# Editing a nanobody against a CRM domain-containing protein

Target, a CRM domain-containing protein: MLTGKQKRFLRAEAHHLTPIFQVGKGGVNENMITQIKEALEVRELIKVAILQNNNDDKHQVAEDLAAGAGAELVQLIGHTVVLYKESRENKTIKLP

Starting nanobody, numbered sequentially rather than by an antibody scheme: EVQLVESGGGLVQAGGSLRLSCVASGITLAGSILAWYRQPPGNERDWVATIFPRGTRYADSVKGRFTVSRDNAKNTLYLQMNSLEPEDTATYYCWDAKRDIWGQGTLVTVSS

Predicted structure:
Amino acid sequence: MLTGKQKRFLRAEAHHLTPIFQVGKGGVNENMITQIKEALEVRELIKVAILQNNNDDKHQVAEDLAAGAGAELVQLIGHTVVLYKESRENKTIKLP
Amino acid sequence: EVQLVESGGGLVQAGGSLRLSCVASGITLAGSILAWYRQPPGNERDWVATIFPRGTRYADSVKGRFTVSRDNAKNTLYLQMNSLEPEDTATYYCWDAKRDIWGQGTLVTVSS
């Protein structure tokens, strides 16, 4: 579980990230979660966009992505979600 | 040294097609997470598509028109762009997720 200081650090690190992924009208599914896990293993910190015409609640989408991937939900601002998960094989981020 | 080099950009009329290439050196593209982004003039870099070990995802704005593929023998990532629209005008970049490296970009201009 991340501390408040750790979340602030990760939000600053994520500021310049470009989304690697968009959640569309179909919402969250298992294949999407698998791909997010793959991305987190190589990057640890990723940004995901939620399309404005998504019928699902954006808060629920963010929670589903985090829970499914076993990741920390660092930030949800506007339609952008920031997820963090420590990599097993590619640890690079040093948390405060 | 790891390097990504994009090519294949140019001027094309609306409705036309182009294929962009991203040649990698110093890394093996097979099995890697790779992506295409684009930066329209005066705007921020936008996500276009990401290829994963298992499947490819596309931005809704390009779905059905753009196709990503890779040729492992040539260590090259491709972006096939069909039914081009003026809104597709941008500098296109490839990106390697593991190393967080970008190519220099290739300019695509779509005229009406």

All structures and binding changes described here were predicted by computation, not observed in experiments.

1. The Phe52Leu/Arg57Gly design was predicted to associate far less readily than the starting nanobody, our initial baseline. In the binder's CDR2, Phe52 had rested against target Phe21 and Gln35, while Arg57 lay along target Phe21 and Met32 and hydrogen-bonded to Gln35. The variant could not be placed reliably. Stripping an aromatic ring and a long side chain from one patch probably removed too much packing, though neither edit could be blamed alone.

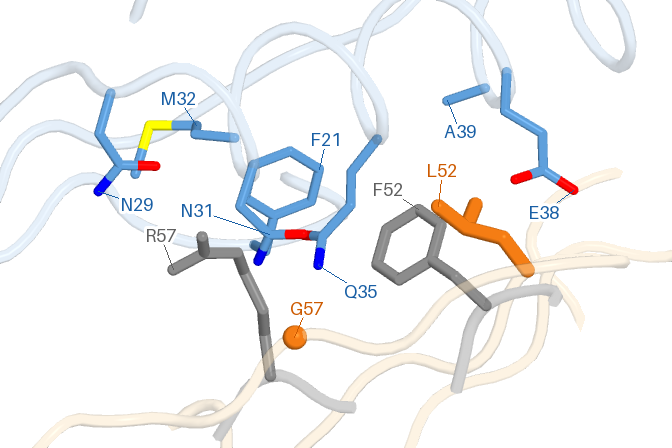
Phe52Leu/Arg57Gly near target Phe21, Met32 and Gln35, with old side chains gray, new ones orange and target residues blue. Throughout, dashed lines are the polar contacts of just the one model drawn; only those that persist from model to model count as bonds in the text.

2. Predicted affinity following Arg57Thr turned out about the same, so the baseline stayed. Threonine still touched target Phe21 but gave up Met32 and Gln35. Binder Arg54 also lost its backbone hydrogen bond to Gln35, while framework Tyr37 gained a hydrogen bond to target Thr18 and Trp47 met target Pro19. Arginine itself thus appeared dispensable at position 57.

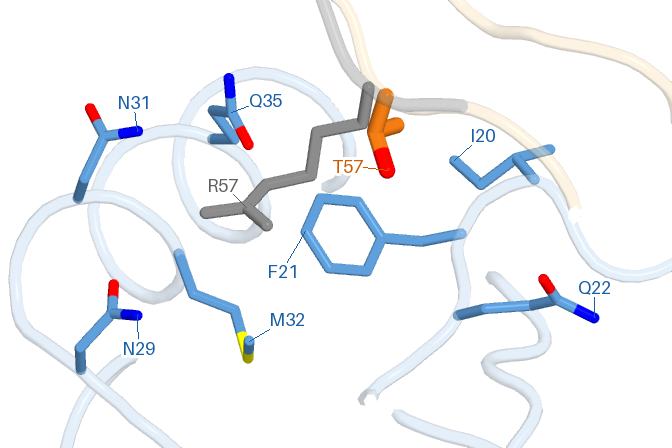
Arg57Thr beside target Phe21, Met32 and Gln35.

3. With Thr50Leu/Arg54His, modelled binding suffered badly. These CDR2 positions had both supplied hydrogen bonds, Thr50 to the backbone of target Ile20 and Arg54 through its own backbone to target Gln35. No trustworthy complex emerged. Leucine lacks a hydroxyl and might crowd the target backbone, but its effect could not be separated from the histidine's.

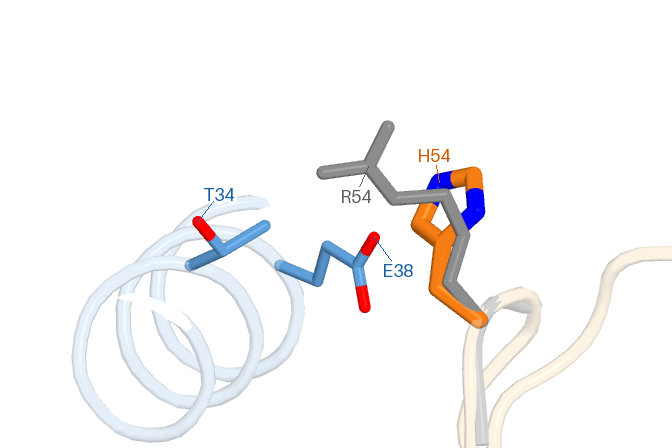
Arg54His, laid onto the baseline pose, near target Thr34 and Glu38.

4. Arg54Ser/Ala97Arg seemed to diminish predicted affinity sharply. The backbones of binder Arg54 and of Ala97, in CDR3, had hydrogen-bonded to target Gln35 and Arg43 respectively, and the alanine also lay against Arg43. Putting a second positive charge there could have been repulsive, although without a dependable pose for the variant this remained a guess.

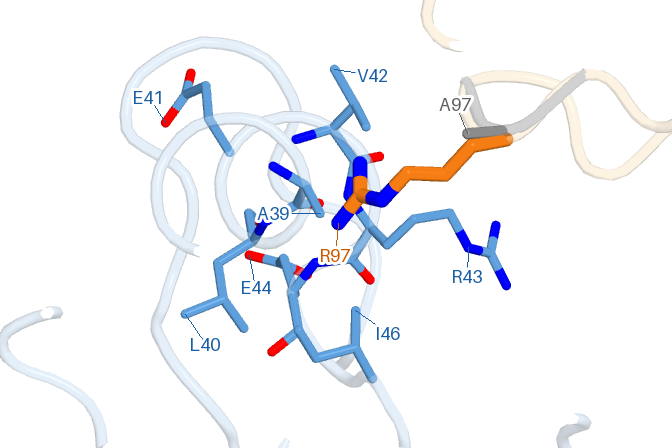
Ala97Arg, laid onto the baseline pose, near target Ala39, Val42 and Arg43.

5. Pro53Val/Gly55Ala amounted to a large predicted impairment. In CDR2, valine met target Glu38 as proline had, and alanine, like glycine, only grazed target Gln35. The visible loss was the backbone hydrogen bond from the intervening Arg54 to Gln35. That hardly explained so large a drop, but proline and glycine have unusual backbone preferences and may have been shaping the loop.

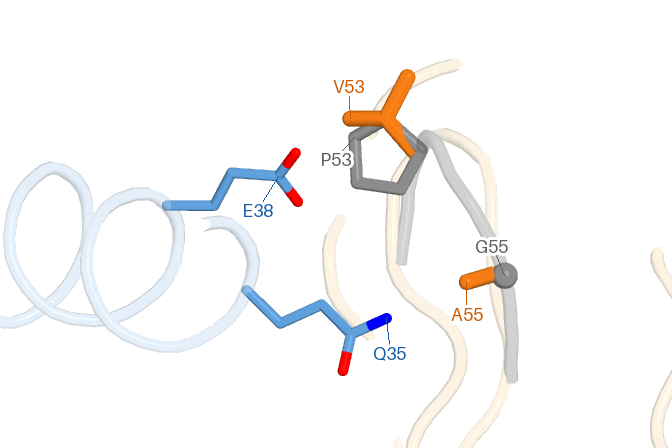
Pro53Val/Gly55Ala beside target Gln35 and Glu38.

6. The Ile33Tyr design was expected to bind far less readily than the baseline. Ile33, in CDR1, had sat against the target helix at Glu38 and Ala39, and with tyrosine there was no convincing docked arrangement. A site that suited a compact aliphatic side chain apparently accommodated a long, polar-tipped ring poorly.

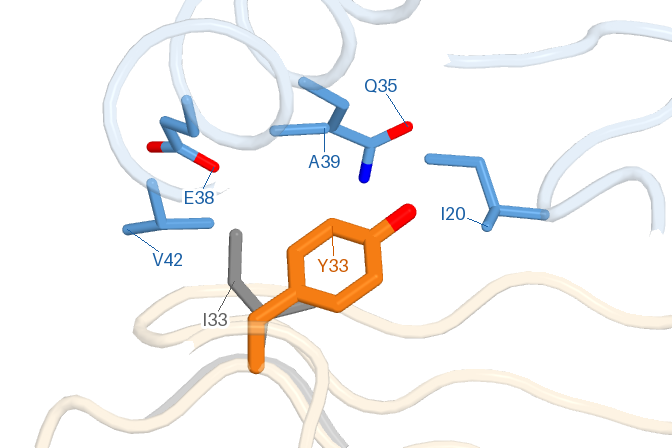
Ile33Tyr, laid onto the baseline pose, near target Glu38, Ala39 and Val42.

7. Computed affinity after Pro53Val/Gly55Asp came out much lower. Val53 stayed against target Glu38 and added a backbone hydrogen bond to it, and Asp55 bonded to target Asn31 and Gln35, where glycine had made little contact. However, binder Ile33 came off target Ala39, and Arg54 again lost its bond to Gln35. New polar contacts must pay for displacing water, and these seemingly did not make up for the losses.

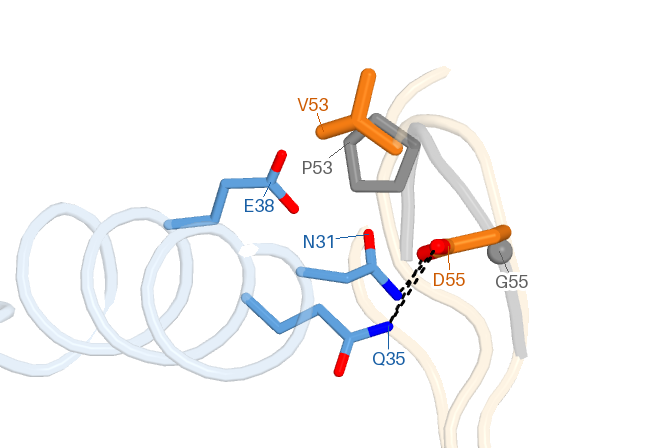
Pro53Val/Gly55Asp with target Asn31, Gln35 and Glu38.

8. As for Pro53Arg/Ala97Arg, predicted binding deteriorated severely. Compact binder residues lying against target Glu38 and Arg43 both became long and cationic, and the complex no longer had a well-defined structure. Arginine near Glu38 might look complementary, but any such attraction was evidently insufficient in this pairing.

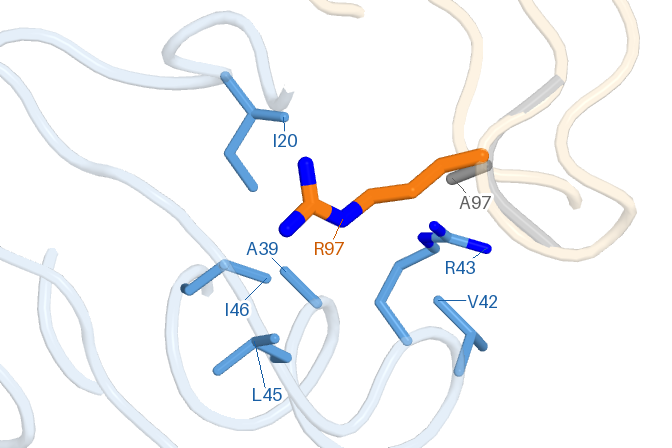
Ala97Arg, laid onto the baseline pose, near target Ile20, Val42 and Arg43.

9. Ala97Leu/Lys98Arg appeared to enhance modelled affinity, and this design became the baseline. Leu97 kept alanine's packing and backbone hydrogen bond with target Arg43 while also reaching Ile20, Ala39 and Val42. Arg98 lay against target Val42, as lysine had. Binder Trp95 and Trp102 picked up target Thr18, although Trp47 stopped packing against Ile20. Filling the hydrophobic space between the target's loop and helix was the likeliest explanation, but the leucine was not tested alone.

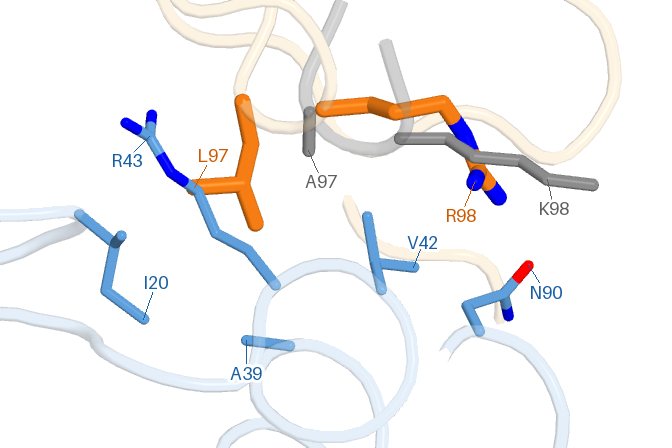
Ala97Leu/Lys98Arg among target Ile20, Ala39, Val42 and Arg43.

10. Ile33Val/Arg54Ser registered as a major setback for predicted binding. In the new baseline, Ile33 touched target Glu38 and Ala39, and Arg54 made a salt bridge to Glu38 besides its backbone bond to Gln35. The variant docked differently, with Val33 against target Ala67 and Gly68 and Ser54 at target Gln60 and Asp64. These relocated contacts could not show which edit had unsettled the original site.

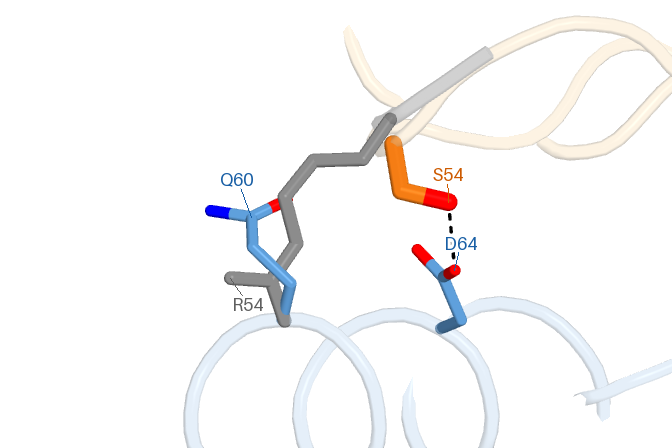
Arg54Ser near target Gln60 and Asp64, with the baseline laid onto the variant's pose.

11. The Pro53Leu design was computed to associate much less readily than the baseline. Where proline had met target Glu38, leucine lay against target Glu63 and Ala67 in a different pose, its backbone bonded to Asp64. This single edit showed that position 53 mattered in its own right, perhaps because the proline ring held CDR2 in a shape that fitted the helix.

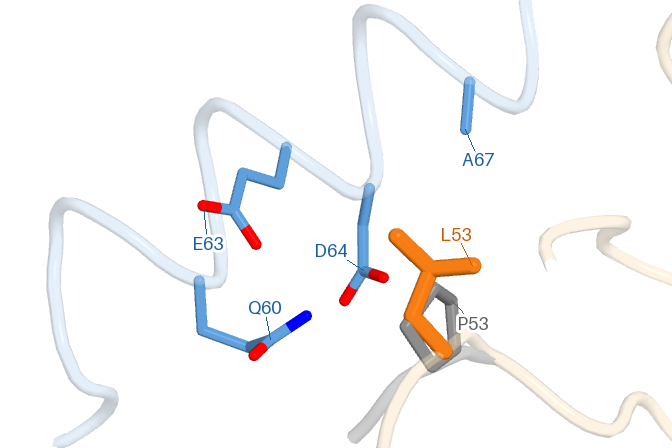
Pro53Leu near target Glu63, Asp64 and Ala67, with the baseline laid onto the variant's pose.

12. Expected affinity following Ile33Lys turned out far lower. Isoleucine's contacts with target Glu38 and Ala39 gave way to no reliable binding mode. Despite the nearby acid, this binder position seemed to need snug nonpolar packing, which a flexible, charged lysine would supply poorly.

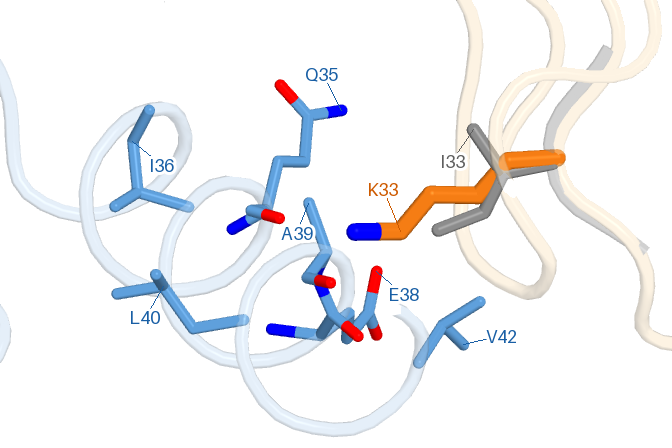
Ile33Lys, laid onto the baseline pose, near target Gln35, Glu38 and Ala39.

13. With Ile33Phe/Asp100Ile, computed binding fell steeply, and the nanobody's placement became uncertain. One edit enlarged the side chain facing target Glu38 and Ala39, and the other removed the CDR3 carboxylate that had formed a salt bridge with target Arg43. Crowding, loss of the charge pair or both could have been responsible.

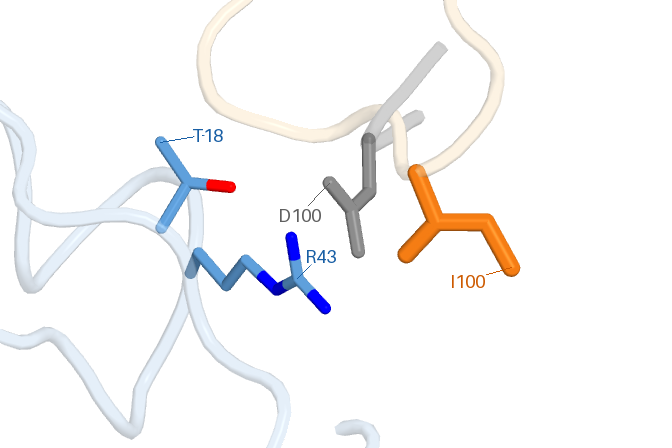
Asp100Ile, laid onto the baseline pose, near target Thr18 and Arg43.

14. Arg54Ser on its own seemed to raise predicted affinity, and it was carried into the baseline. Serine gave up arginine's salt bridge to target Glu38 and backbone bond to Gln35, instead hydrogen-bonding to Glu38 through both backbone and hydroxyl. Binder Phe52 also reached Glu38, while Arg57 stopped packing against Gln35. A short polar residue may have seated the loop better than a mobile charge. The result also implicated Ile33Val, alone or in combination, in the loss in design 10.

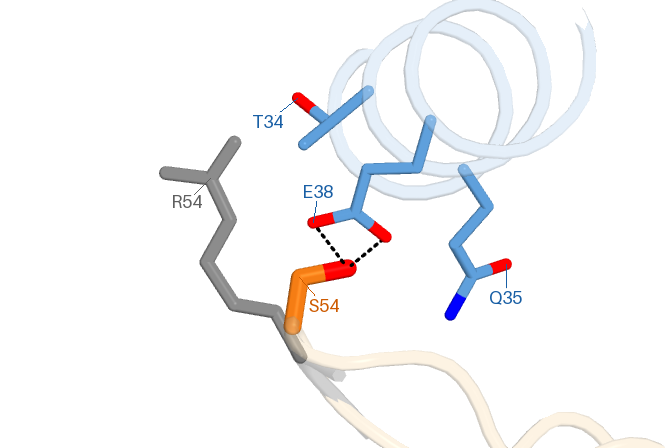
Arg54Ser beside target Thr34, Gln35 and Glu38.

15. Arg57Gly/Leu97Asp brought a heavy predicted impairment. Gly57 scarcely reached target Phe21 and Gln35, both of which arginine had engaged. Asp97 formed a salt bridge with target Arg43 but abandoned leucine's contacts with Ile20, Ala39 and Val42. Binder Ile33 and Phe52 also left Glu38, and Arg98 left Val42. Neither the new charge pair nor a backbone bond from binder Thr56 to Gln35 appeared to repay so much lost packing.

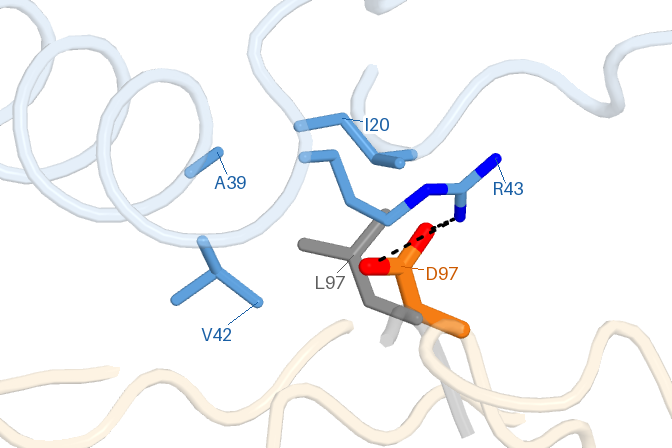
Leu97Asp among target Ile20, Ala39, Val42 and Arg43.

16. The Pro53Tyr/Asp100Glu design was predicted to bind less readily than the baseline. The pose changed, so that Tyr53 lay against target Gln60, Glu63 and Asp64 rather than Glu38, and Glu100 paired with target Lys37 rather than Arg43. Because replacing Pro53 alone had already caused a similar move, this said little about whether glutamate could serve at position 100.

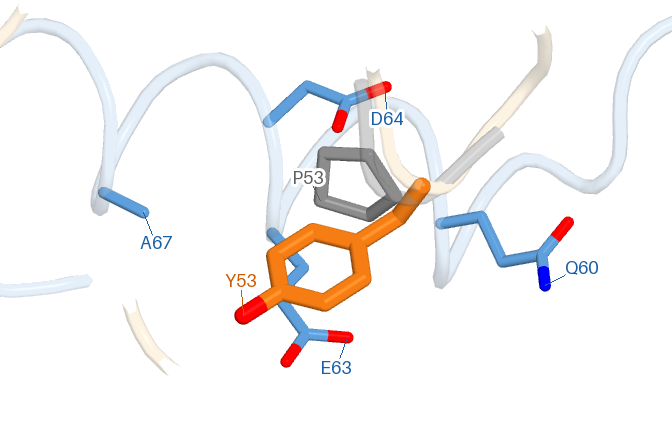
Pro53Tyr near target Gln60, Glu63 and Asp64, with the baseline laid onto the variant's pose.

17. Modelled affinity after Arg98Gln/Asp100Phe proved much lower. Gln98 preserved the contact with target Val42 and made a backbone hydrogen bond to target Arg43, while binder Leu97 lost its own. Phe100 packed against target Ile20 in place of aspartate's salt bridge to Arg43. Depriving that arginine of its acidic partner was a plausible cause, though the accompanying edit prevented a firm assignment.

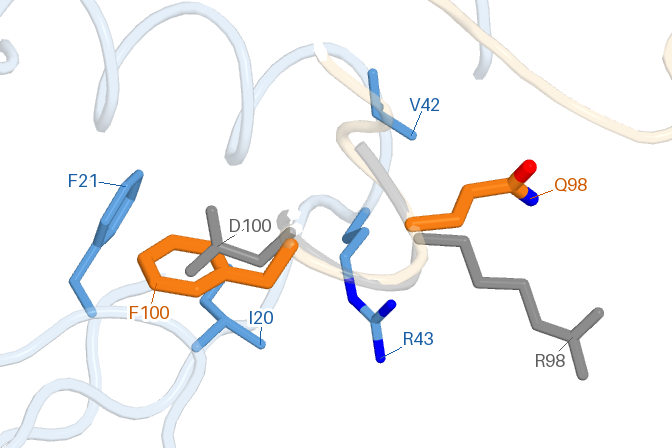
Arg98Gln/Asp100Phe near target Ile20, Val42 and Arg43, with the baseline laid onto the variant's pose.

18. With Arg57Ile/Arg99Glu, predicted binding improved, and both edits joined the baseline. Ile57 packed against target Phe21 and Gln35, giving up arginine's contact with Met32 and hydrogen bond to Gln35, while binder Phe52 came off target Glu38. Position 99, in CDR3, made no persistent contact before or after. Isoleucine may have suited the Phe21 ring, or the reduced positive charge may have helped at longer range, but the contacts could not settle which.

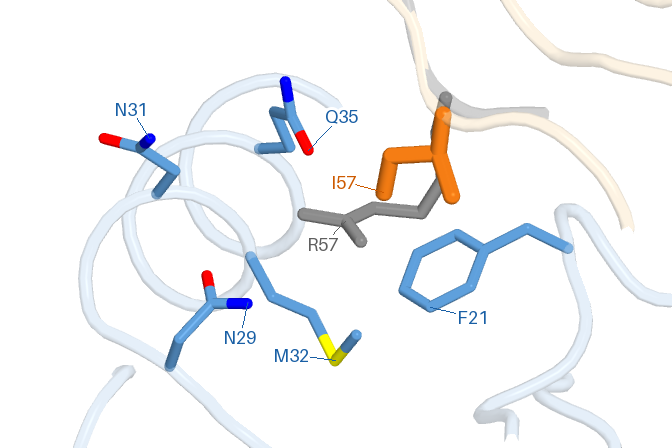
Arg57Ile beside target Phe21, Met32 and Gln35.

Design 18 was the best overall, carrying Arg54Ser/Arg57Ile/Ala97Leu/Lys98Arg/Arg99Glu. Its interface was modelled with confidence, and it was predicted to bind far better than the starting nanobody.

Final sequence: EVQLVESGGGLVQAGGSLRLSCVASGITLAGSILAWYRQPPGNERDWVATIFPSGTIYADSVKGRFTVSRDNAKNTLYLQMNSLEPEDTATYYCWDLREDIWGQGTLVTVSS

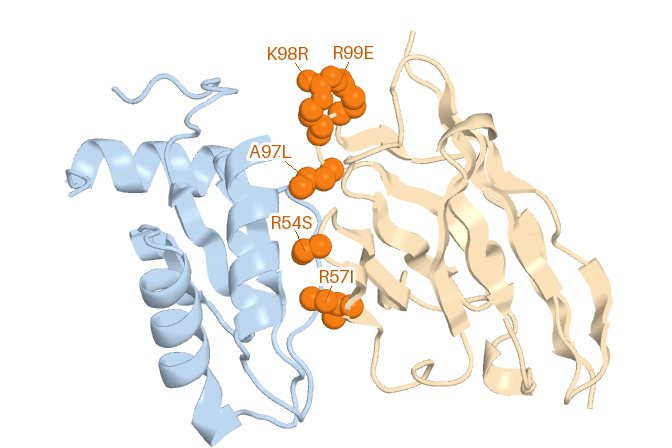
The final complex, with the target pale blue, the binder pale orange and side chains that differ from the start as orange spheres.

Taken together, the predictions favored a binder that covered the target's Ile20 and Phe21 loop and the adjoining helix from Gln35 to Val42 with well-fitted nonpolar side chains. That meant Ile33 against the helix, Phe52 and Ile57 around Phe21, and Leu97 bridging loop and helix, although the gains at 57 and 97 each came with a second edit. The preferred polar residues were a short hydrogen-bond donor at 54 for target Glu38 and, on the evidence of paired edits, aspartate at 100, even though its salt bridge to target Arg43 was not among the final contacts. Binder Tyr37, Trp47, Thr50, Trp95 and Trp102 held the target stretch from Thr18 to Gln22, but most went untested.

The predictions disfavored every design that replaced Ile33 or Pro53, as well as those carrying glycine at 57 or a charge of either sign at 97. Above all, they favored preserving close packing and the apparent shape of CDR2 over trading either for an extra hydrogen bond or salt bridge.